# Nanobody variants against Enterococcus FliS

The target is the flagellar export chaperone FliS from Enterococcus.

Target sequence: MKMYQKKPDQYLKNQVMSASPNKLIEMLMEAGIKNIRLGVLALEMKQVVKAGEYFIKAQDIVSELRYSINSEIESEIPDQLIQLYDFMYNQLVIGNVDQDIQVLQDVQKMLTELLETWKELTEQQ

Starting nanobody, numbered sequentially along the chain: QVQLVESGGGLVQPGGSLRLSCAASGFPNGFSDAIVMGWFRQAPGQGLEAVAAIDLDGGSAYYADSVKGRFTISRDNSKNTLYLQMNSLRAEDTAVYYCAATTNYYSVSLYNLDYWGQGTLVTVSS

Structure prediction before any mutation:
Amino acid sequence: MKMYQKKPDQYLKNQVMSASPNKLIEMLMEAGIKNIRLGVLALEMKQVVKAGEYFIKAQDIVSELRYSINSEIESEIPDQLIQLYDFMYNQLVIGNVDQDIQVLQDVQKMLTELLETWKELTEQQ
Amino acid sequence: QVQLVESGGGLVQPGGSLRLSCAASGFPNGFSDAIVMGWFRQAPGQGLEAVAAIDLDGGSAYYADSVKGRFTISRDNSKNTLYLQMNSLRAEDTAVYYCAATTNYYSVSLYNLDYWGQGTLVTVSS
């Protein structure tokens, strides 16, 4: 068994250490945006293998964002946010397979806008 | 207003070295506004080619296949300067070299960067 998460160890450690759930979500969004950006740059320089590594990391991060909502919120989560993460994940898979920079940049833009909205909502609190 | 100013171009023999510099100024929040920077070149009668690119923290650098192992991009955020170290120069490296940058966090493309320098000529000739 052992369902320990080597890659998300820092994320889990921050939750255990009483890091704010809102800050953890913010950090994941920032990491996701960075990995998409780096992947697109790699594709434009024709470094397909390196790009794929970045896009896989971005897919993993979007998956963590989706599952963090489910595990951190005991009340019903807005269906629209879950659908948005599912859409982003699927588009990252498609963009990675097809090497479609426009699809990947659209996901980057969506996640960036979500991050800005998230910061505004949490700052008002 | 943002300004990028290249320097360090010139005439060099095959096998020689040059170091290009790109001094940046005018970013509202300083050089860290330039989240991606790159070097581009255009040989006579050719299209623009991305040579190398580097992200804000210098942690990820990318190179065209034609220059890998010979060129090194770096940025010194304390000096607001981007560098291109060019070693083992060849005749086909002859081009005008441009520095470029973007502050656009939302949609980054190497071929649609917001700010460009005037270019510096590198001539590699025996």

Nothing here rests on measurement: all structures and effects on binding are predicted.

## 1. S60V

When introduced into the starting binder, S60V is predicted to impair binding. The mutation replaces a small hydroxyl side chain in CDR2 with a branched, nonpolar one. Neither sequence can be placed reliably on the target, so contacts cannot explain the loss. The starting design remains the template, the best design so far and the basis for the next variant.

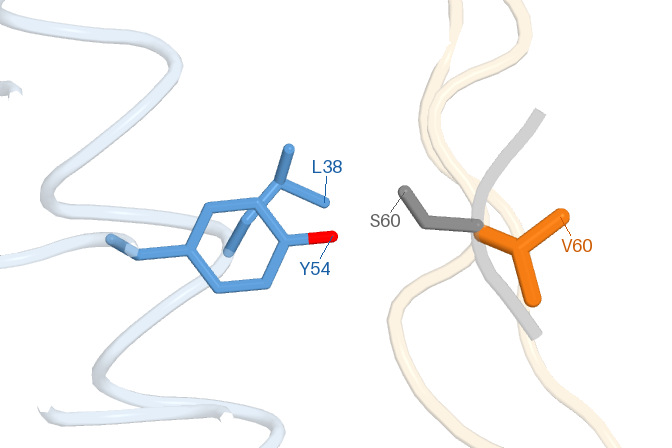
Close-up of S60V, with the old side chain in gray, the new one in orange, and target residues Leu38 and Tyr54 in blue. Dashes in these pictures mark polar contacts in a single prediction; the text goes by what most predictions agree on, which may be fewer bonds.

## 2. S109T

By the model's reckoning, the S109T variant is a weaker binder than the template. Threonine keeps the hydroxyl at this CDR3 position and adds a methyl group. The binding mode is uncertain both before and after, which leaves the cause open. Ser109 stays.

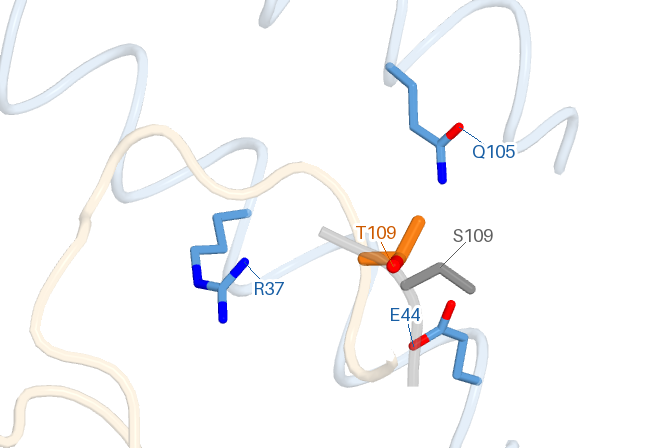
Close-up of S109T with target residues Arg37, Glu44 and Gln105.

## 3. V108T

With V108T, the binder's predicted hold on the target tightens, and the complex takes on a well-defined arrangement. In CDR3, Thr108 rests against target Arg37, hydrogen-bonds to target Gln108, and makes a backbone hydrogen bond with target Gln105.

Valine and threonine are similar in shape, so the gain probably comes from placing a hydroxyl among polar neighbors, although there are no dependable Val108 contacts to compare. V108T is carried forward.

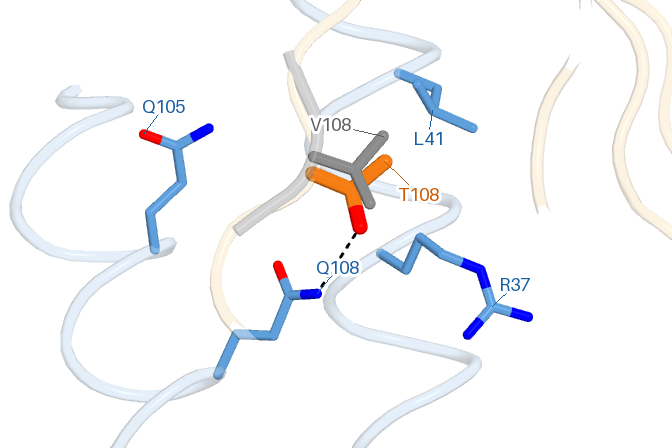
Close-up of V108T with target residues Arg37, Leu41, Gln105 and Gln108.

## 4. L110F

For the L110F variant, computed binding shows a large loss relative to the template. Leu110 in CDR3 lies against target Leu41, Glu44 and Met45 and forms a backbone hydrogen bond to that glutamate. With phenylalanine, the binder no longer docks reliably. The ring is also hydrophobic, which suggests that this patch depends on leucine's size and shape. Leu110 stays.

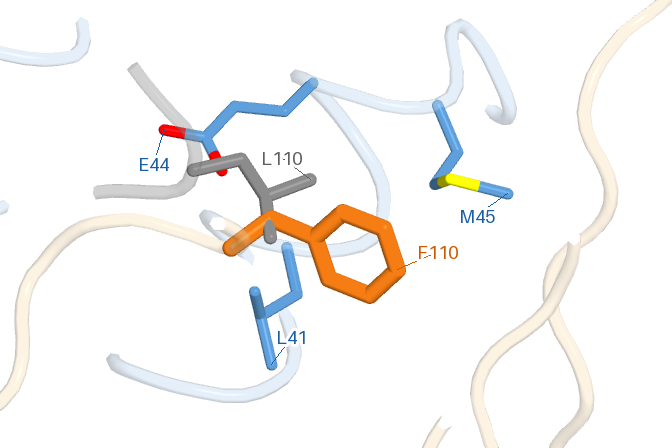
Close-up of L110F with target residues Leu41, Glu44 and Met45.

## 5. S107R

The binder with S107R is predicted to outbind the template. Ser107 in CDR3 only grazes target Gln105 and Gln108, whereas arginine hydrogen-bonds to Gln105, lies along Gln105 and Lys109, and forms a salt bridge with target Asp106. Nearby, binder Tyr105 gains contact with target Ile33 and Thr112, and binder Thr108 adds a backbone hydrogen bond to target Gln108.

A long, positive side chain appears to reach an acidic partner that serine cannot. S107R joins the template.

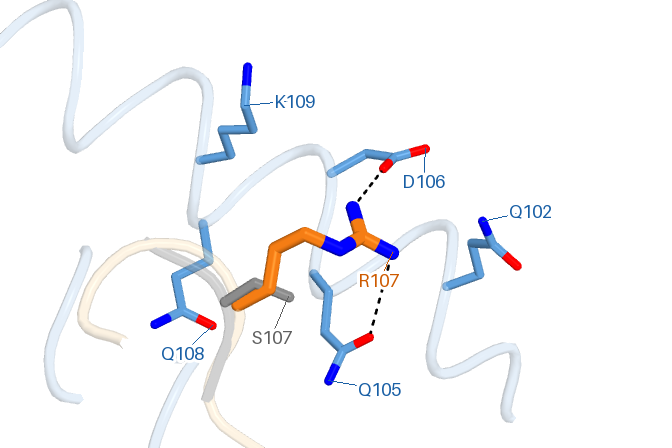
Close-up of S107R with target residues Gln105, Asp106, Gln108 and Lys109.

## 6. D55W

The expectation is that D55W greatly weakens binding. Asp55 in CDR2 forms a salt bridge with target Arg37 and touches target Leu38, while the tryptophan variant has no dependable placement. The lost charge, the added bulk or both could be responsible. Asp55 is retained.

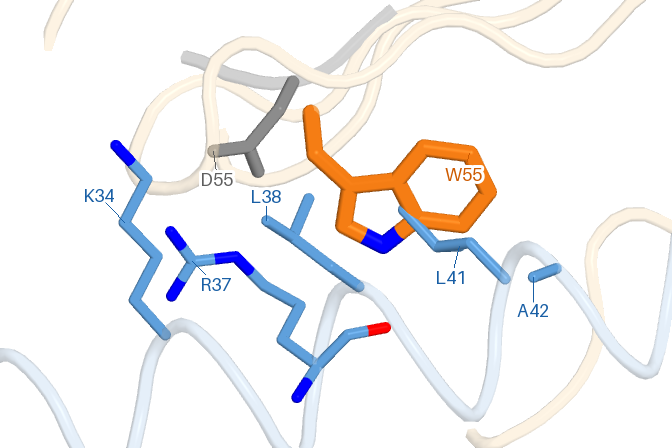
Close-up of D55W laid onto the template's pose, with target residues Lys34, Arg37, Leu38 and Leu41.

## 7. S109G

Introduced into this template, S109G has essentially no predicted effect on binding. Ser109 hydrogen-bonds to target Glu44, whereas glycine only brushes target Val40, Leu41, Glu44 and Gln105. Binder Ile35 in CDR1 gains a contact with target Arg37, which may offset the missing bond. The mutation is not adopted.

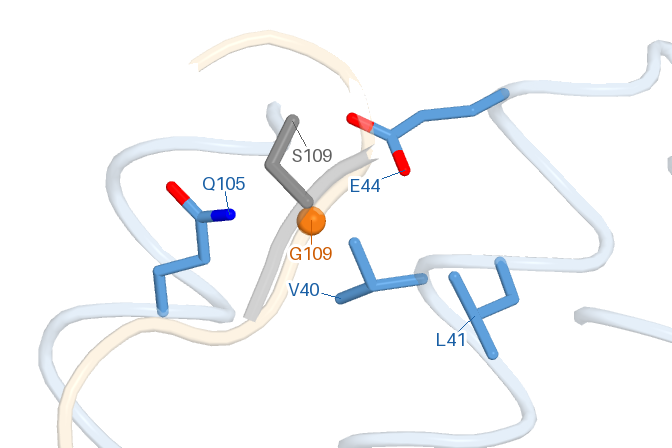
Close-up of S109G with target residues Val40, Leu41, Glu44 and Gln105.

## 8. A61Q

By the model's reckoning, the A61Q variant is about as good a binder as the template. Ala61 in CDR2 makes only glancing contact with target Lys50. Gln61 forms a backbone hydrogen bond to that lysine, and binder Ser60 gains a hydrogen bond to target Tyr54. The added bonds bring no clear benefit, perhaps because they replace similar bonds to water. The template is unchanged.

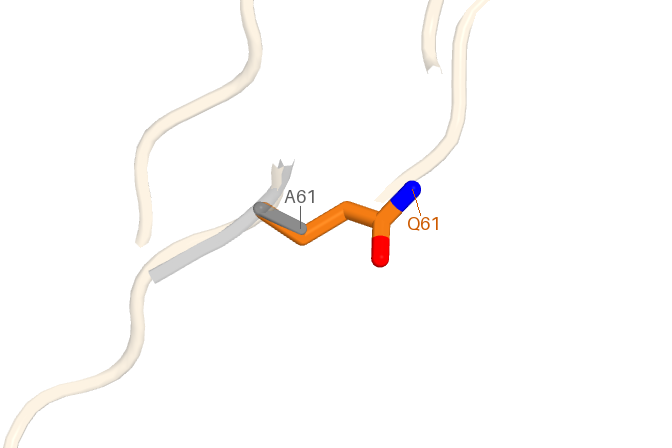
Close-up of A61Q, with no target residue near enough to be drawn.

## 9. D57Q

With D57Q, the modelled hold on the target loosens. Asp57 in CDR2 forms a salt bridge with target Lys34. Neutral glutamine gives this up and leans on target Arg37, which binder Ile35 now also touches. These contacts apparently do not make up for the charge pair, and Asp57 stays.

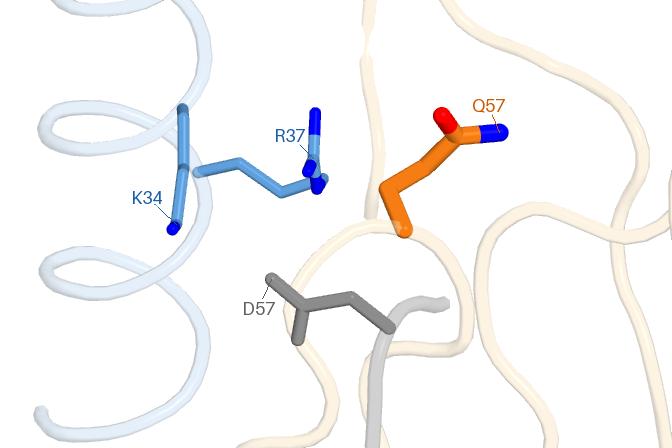
Close-up of D57Q with target residues Lys34 and Arg37.

## 10. R107N

For the R107N variant, the binding prediction is a loss relative to the template. Asparagine keeps the hydrogen bond to target Gln105 but lacks arginine's salt bridge to Asp106 and its packing along Gln105 and Lys109. Backbone hydrogen bonds also disappear between binder Tyr106 and target Lys109, and between binder Thr108 and target Gln108. Arginine's length and charge may therefore help seat the surrounding loop. Arg107 stays.

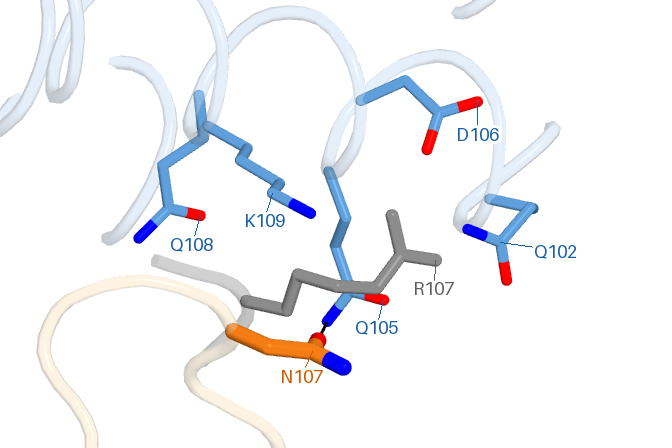
Close-up of R107N with target residues Gln105, Asp106, Gln108 and Lys109.

## 11. A61T

The binder with A61T outbinds the template in the prediction. Alanine's marginal contact with target Lys50 becomes a backbone hydrogen bond. Binder Ile35 also settles against target Arg37, and binder Asp57 against target Lys34.

Glutamine at position 61 also bonds to Lys50 through the backbone without a gain, so that bond alone is an unlikely explanation. The short, branched threonine may favor a better-fitting loop shape. A61T is carried forward.

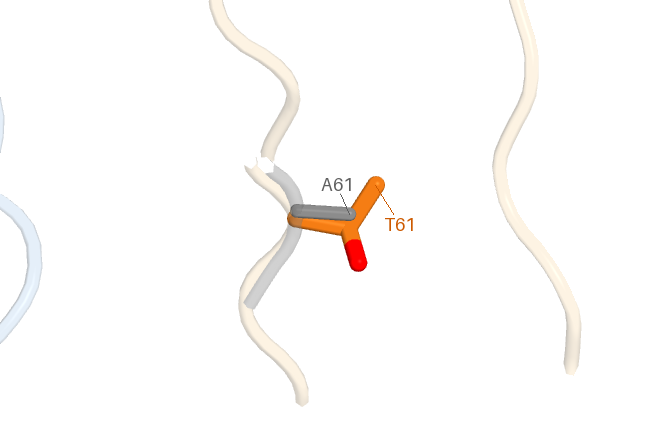
Close-up of A61T, with no target residue close enough to appear.

## 12. S109G

On the template that now carries Thr61, S109G is expected to weaken binding. Glycine again trades serine's hydrogen bond to target Glu44 for faint contacts with target Val40, Leu41, Glu44 and Gln105.

In variant 7, this trade comes with a new contact between binder Ile35 and target Arg37. The present template already has that contact, so there may be nothing left to offset the loss. Ser109 is retained.

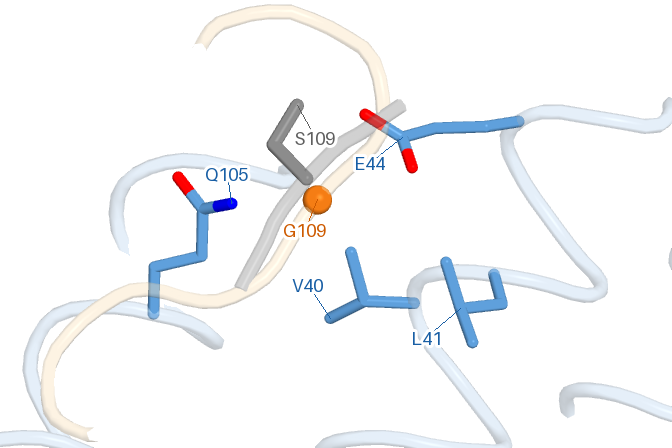
Close-up of S109G with target residues Val40, Leu41, Glu44 and Gln105.

## 13. D55V

When introduced into this binder, D55V severely impairs predicted binding. Valine cannot reproduce aspartate's salt bridge with target Arg37, and although a nonpolar group might suit neighboring Leu38, the complex becomes poorly defined. Valine is close to aspartate in size, so this result and D55W together point to the lost carboxylate more than to bulk. Asp55 stays.

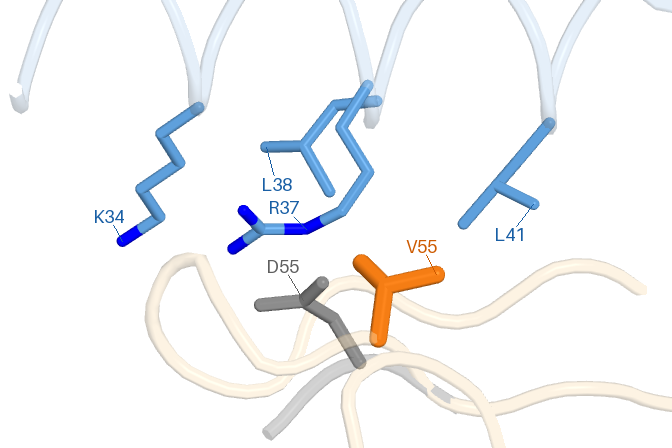
Close-up of D55V laid onto the template's pose, with target residues Lys34, Arg37, Leu38 and Leu41.

## 14. Y105K

By the model's reckoning, the Y105K variant is a stronger binder than the template. Tyr105 in CDR3 makes a backbone hydrogen bond to target Gln108 and sits against target Thr112. Lysine preserves both and adds a salt bridge with target Glu116. Its hydrocarbon stem plausibly stands in for the ring while its charged tip reaches the acid. Y105K joins the template.

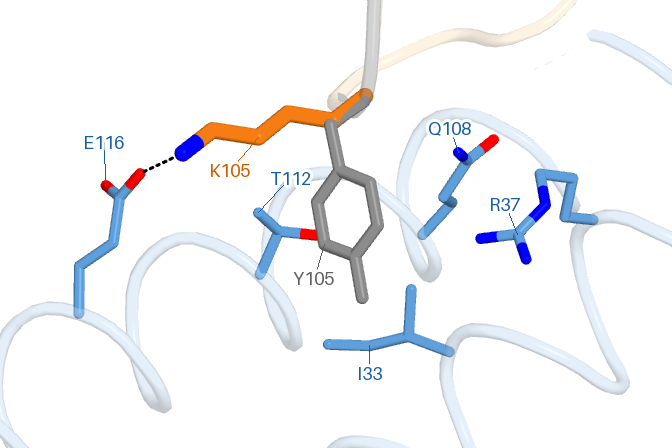
Close-up of Y105K with target residues Gln108, Thr112 and Glu116.

## 15. R107G

With R107G, the binder's computed hold on the target loosens. In this template, Arg107 lies against target Gln105 and Asp106 and forms a salt bridge with the latter. Glycine only skims target Gln105 and Gln108, and a new contact between binder Val36 and target Arg37 does not appear to compensate. As with serine and asparagine, the missing reach and charge are the likely cause. Arg107 stays.

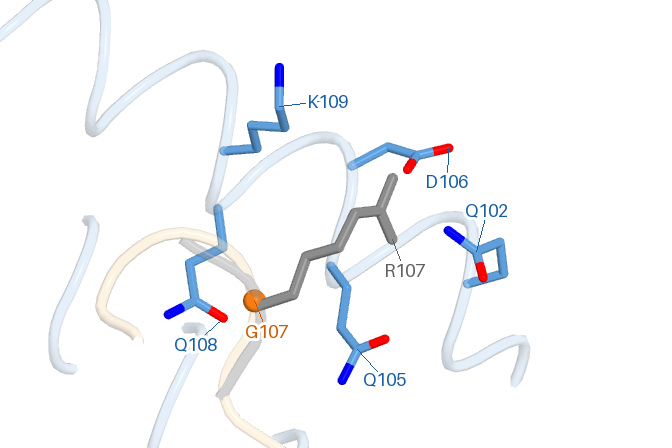
Close-up of R107G with target residues Gln105, Asp106 and Gln108.

## 16. Y62F

For the Y62F variant, predicted binding is roughly at parity with the template. Tyr62 in CDR2 nestles among target Leu38, Leu41, Ala42, Met45 and Lys50 and hydrogen-bonds to the Leu38 backbone. Phenylalanine loses that bond, keeps the packing and adds contact with target Tyr54. The ring seems to matter more than the hydroxyl. With no clear gain, Tyr62 is kept.

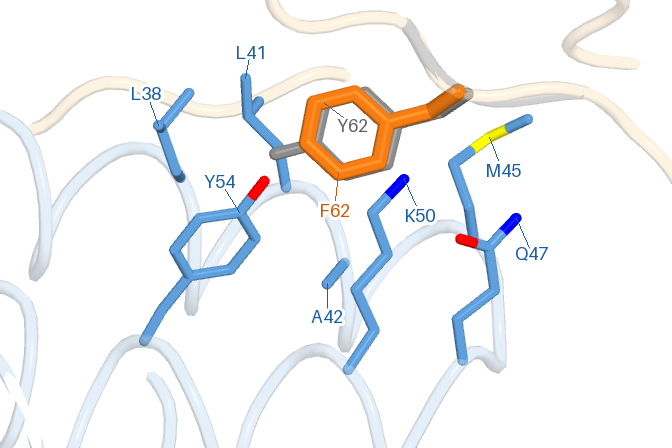
Close-up of Y62F with target residues Leu38, Leu41, Ala42, Met45, Lys50 and Tyr54.

## 17. L110G

The binder with L110G is predicted to underperform the template by a wide margin. Glycine removes the side chain that covers target Leu41, Glu44 and Met45, and no reliable binding mode remains. Added flexibility could also disturb the backbone hydrogen bond to Glu44. Together with L110F, this suggests a site that needs filling but tolerates little change in shape. Leu110 stays.

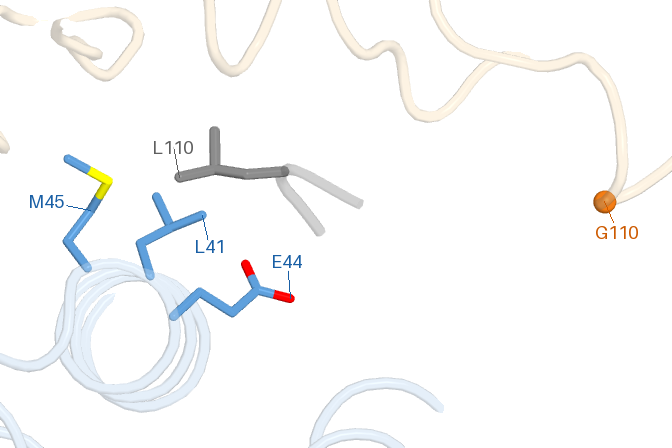
Close-up of L110G laid onto the template's pose, with target residues Leu41, Glu44 and Met45.

## Overall best design

Variant 14 is the best of the series, carrying A61T, Y105K, S107R and V108T. It is predicted to bind far better than the starting design, and its interface is modelled with confidence.

Final sequence: QVQLVESGGGLVQPGGSLRLSCAASGFPNGFSDAIVMGWFRQAPGQGLEAVAAIDLDGGSTYYADSVKGRFTISRDNSKNTLYLQMNSLRAEDTAVYYCAATTNKYRTSLYNLDYWGQGTLVTVSS

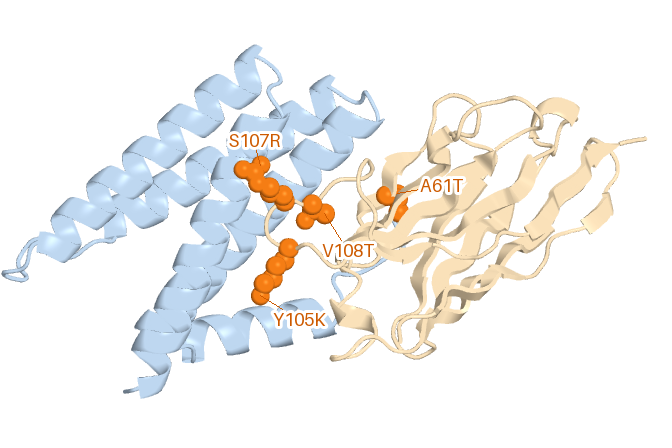
The whole final complex, with the target in pale blue, the binder in pale orange, and side chains that differ from the start as orange spheres.

## What this target wants from a binder

The predictions favor a binder that covers the helical, nonpolar patch around target Leu38, Leu41 and Met45 and pairs with the charges nearby. The patch is best served by leucine at binder position 110 and an aromatic ring, tyrosine or phenylalanine, at 62.

In CDR2, the favored residues are acidic Asp55 and Asp57, facing target Arg37 and Lys34, along with threonine at 61. In CDR3, they are long, basic Lys105 and Arg107, facing target Glu116 and Asp106, and the small hydroxyl residues Thr108 and Ser109, bonding to target Gln108 and Glu44. Binder Tyr106 also lies against target Lys109, Thr112, Glu113 and Glu116, though no variant tests it.

The predictions argue most strongly against replacing Asp55 with a nonpolar residue or changing Leu110 to phenylalanine or glycine. They also disfavor neutral glutamine at 57, short uncharged residues at 107, valine at 108 and, once Thr61 is present, glycine at 109. Valine at 60 and threonine at 109 are disfavored too, but are tested only in the starting design, whose binding mode is uncertain.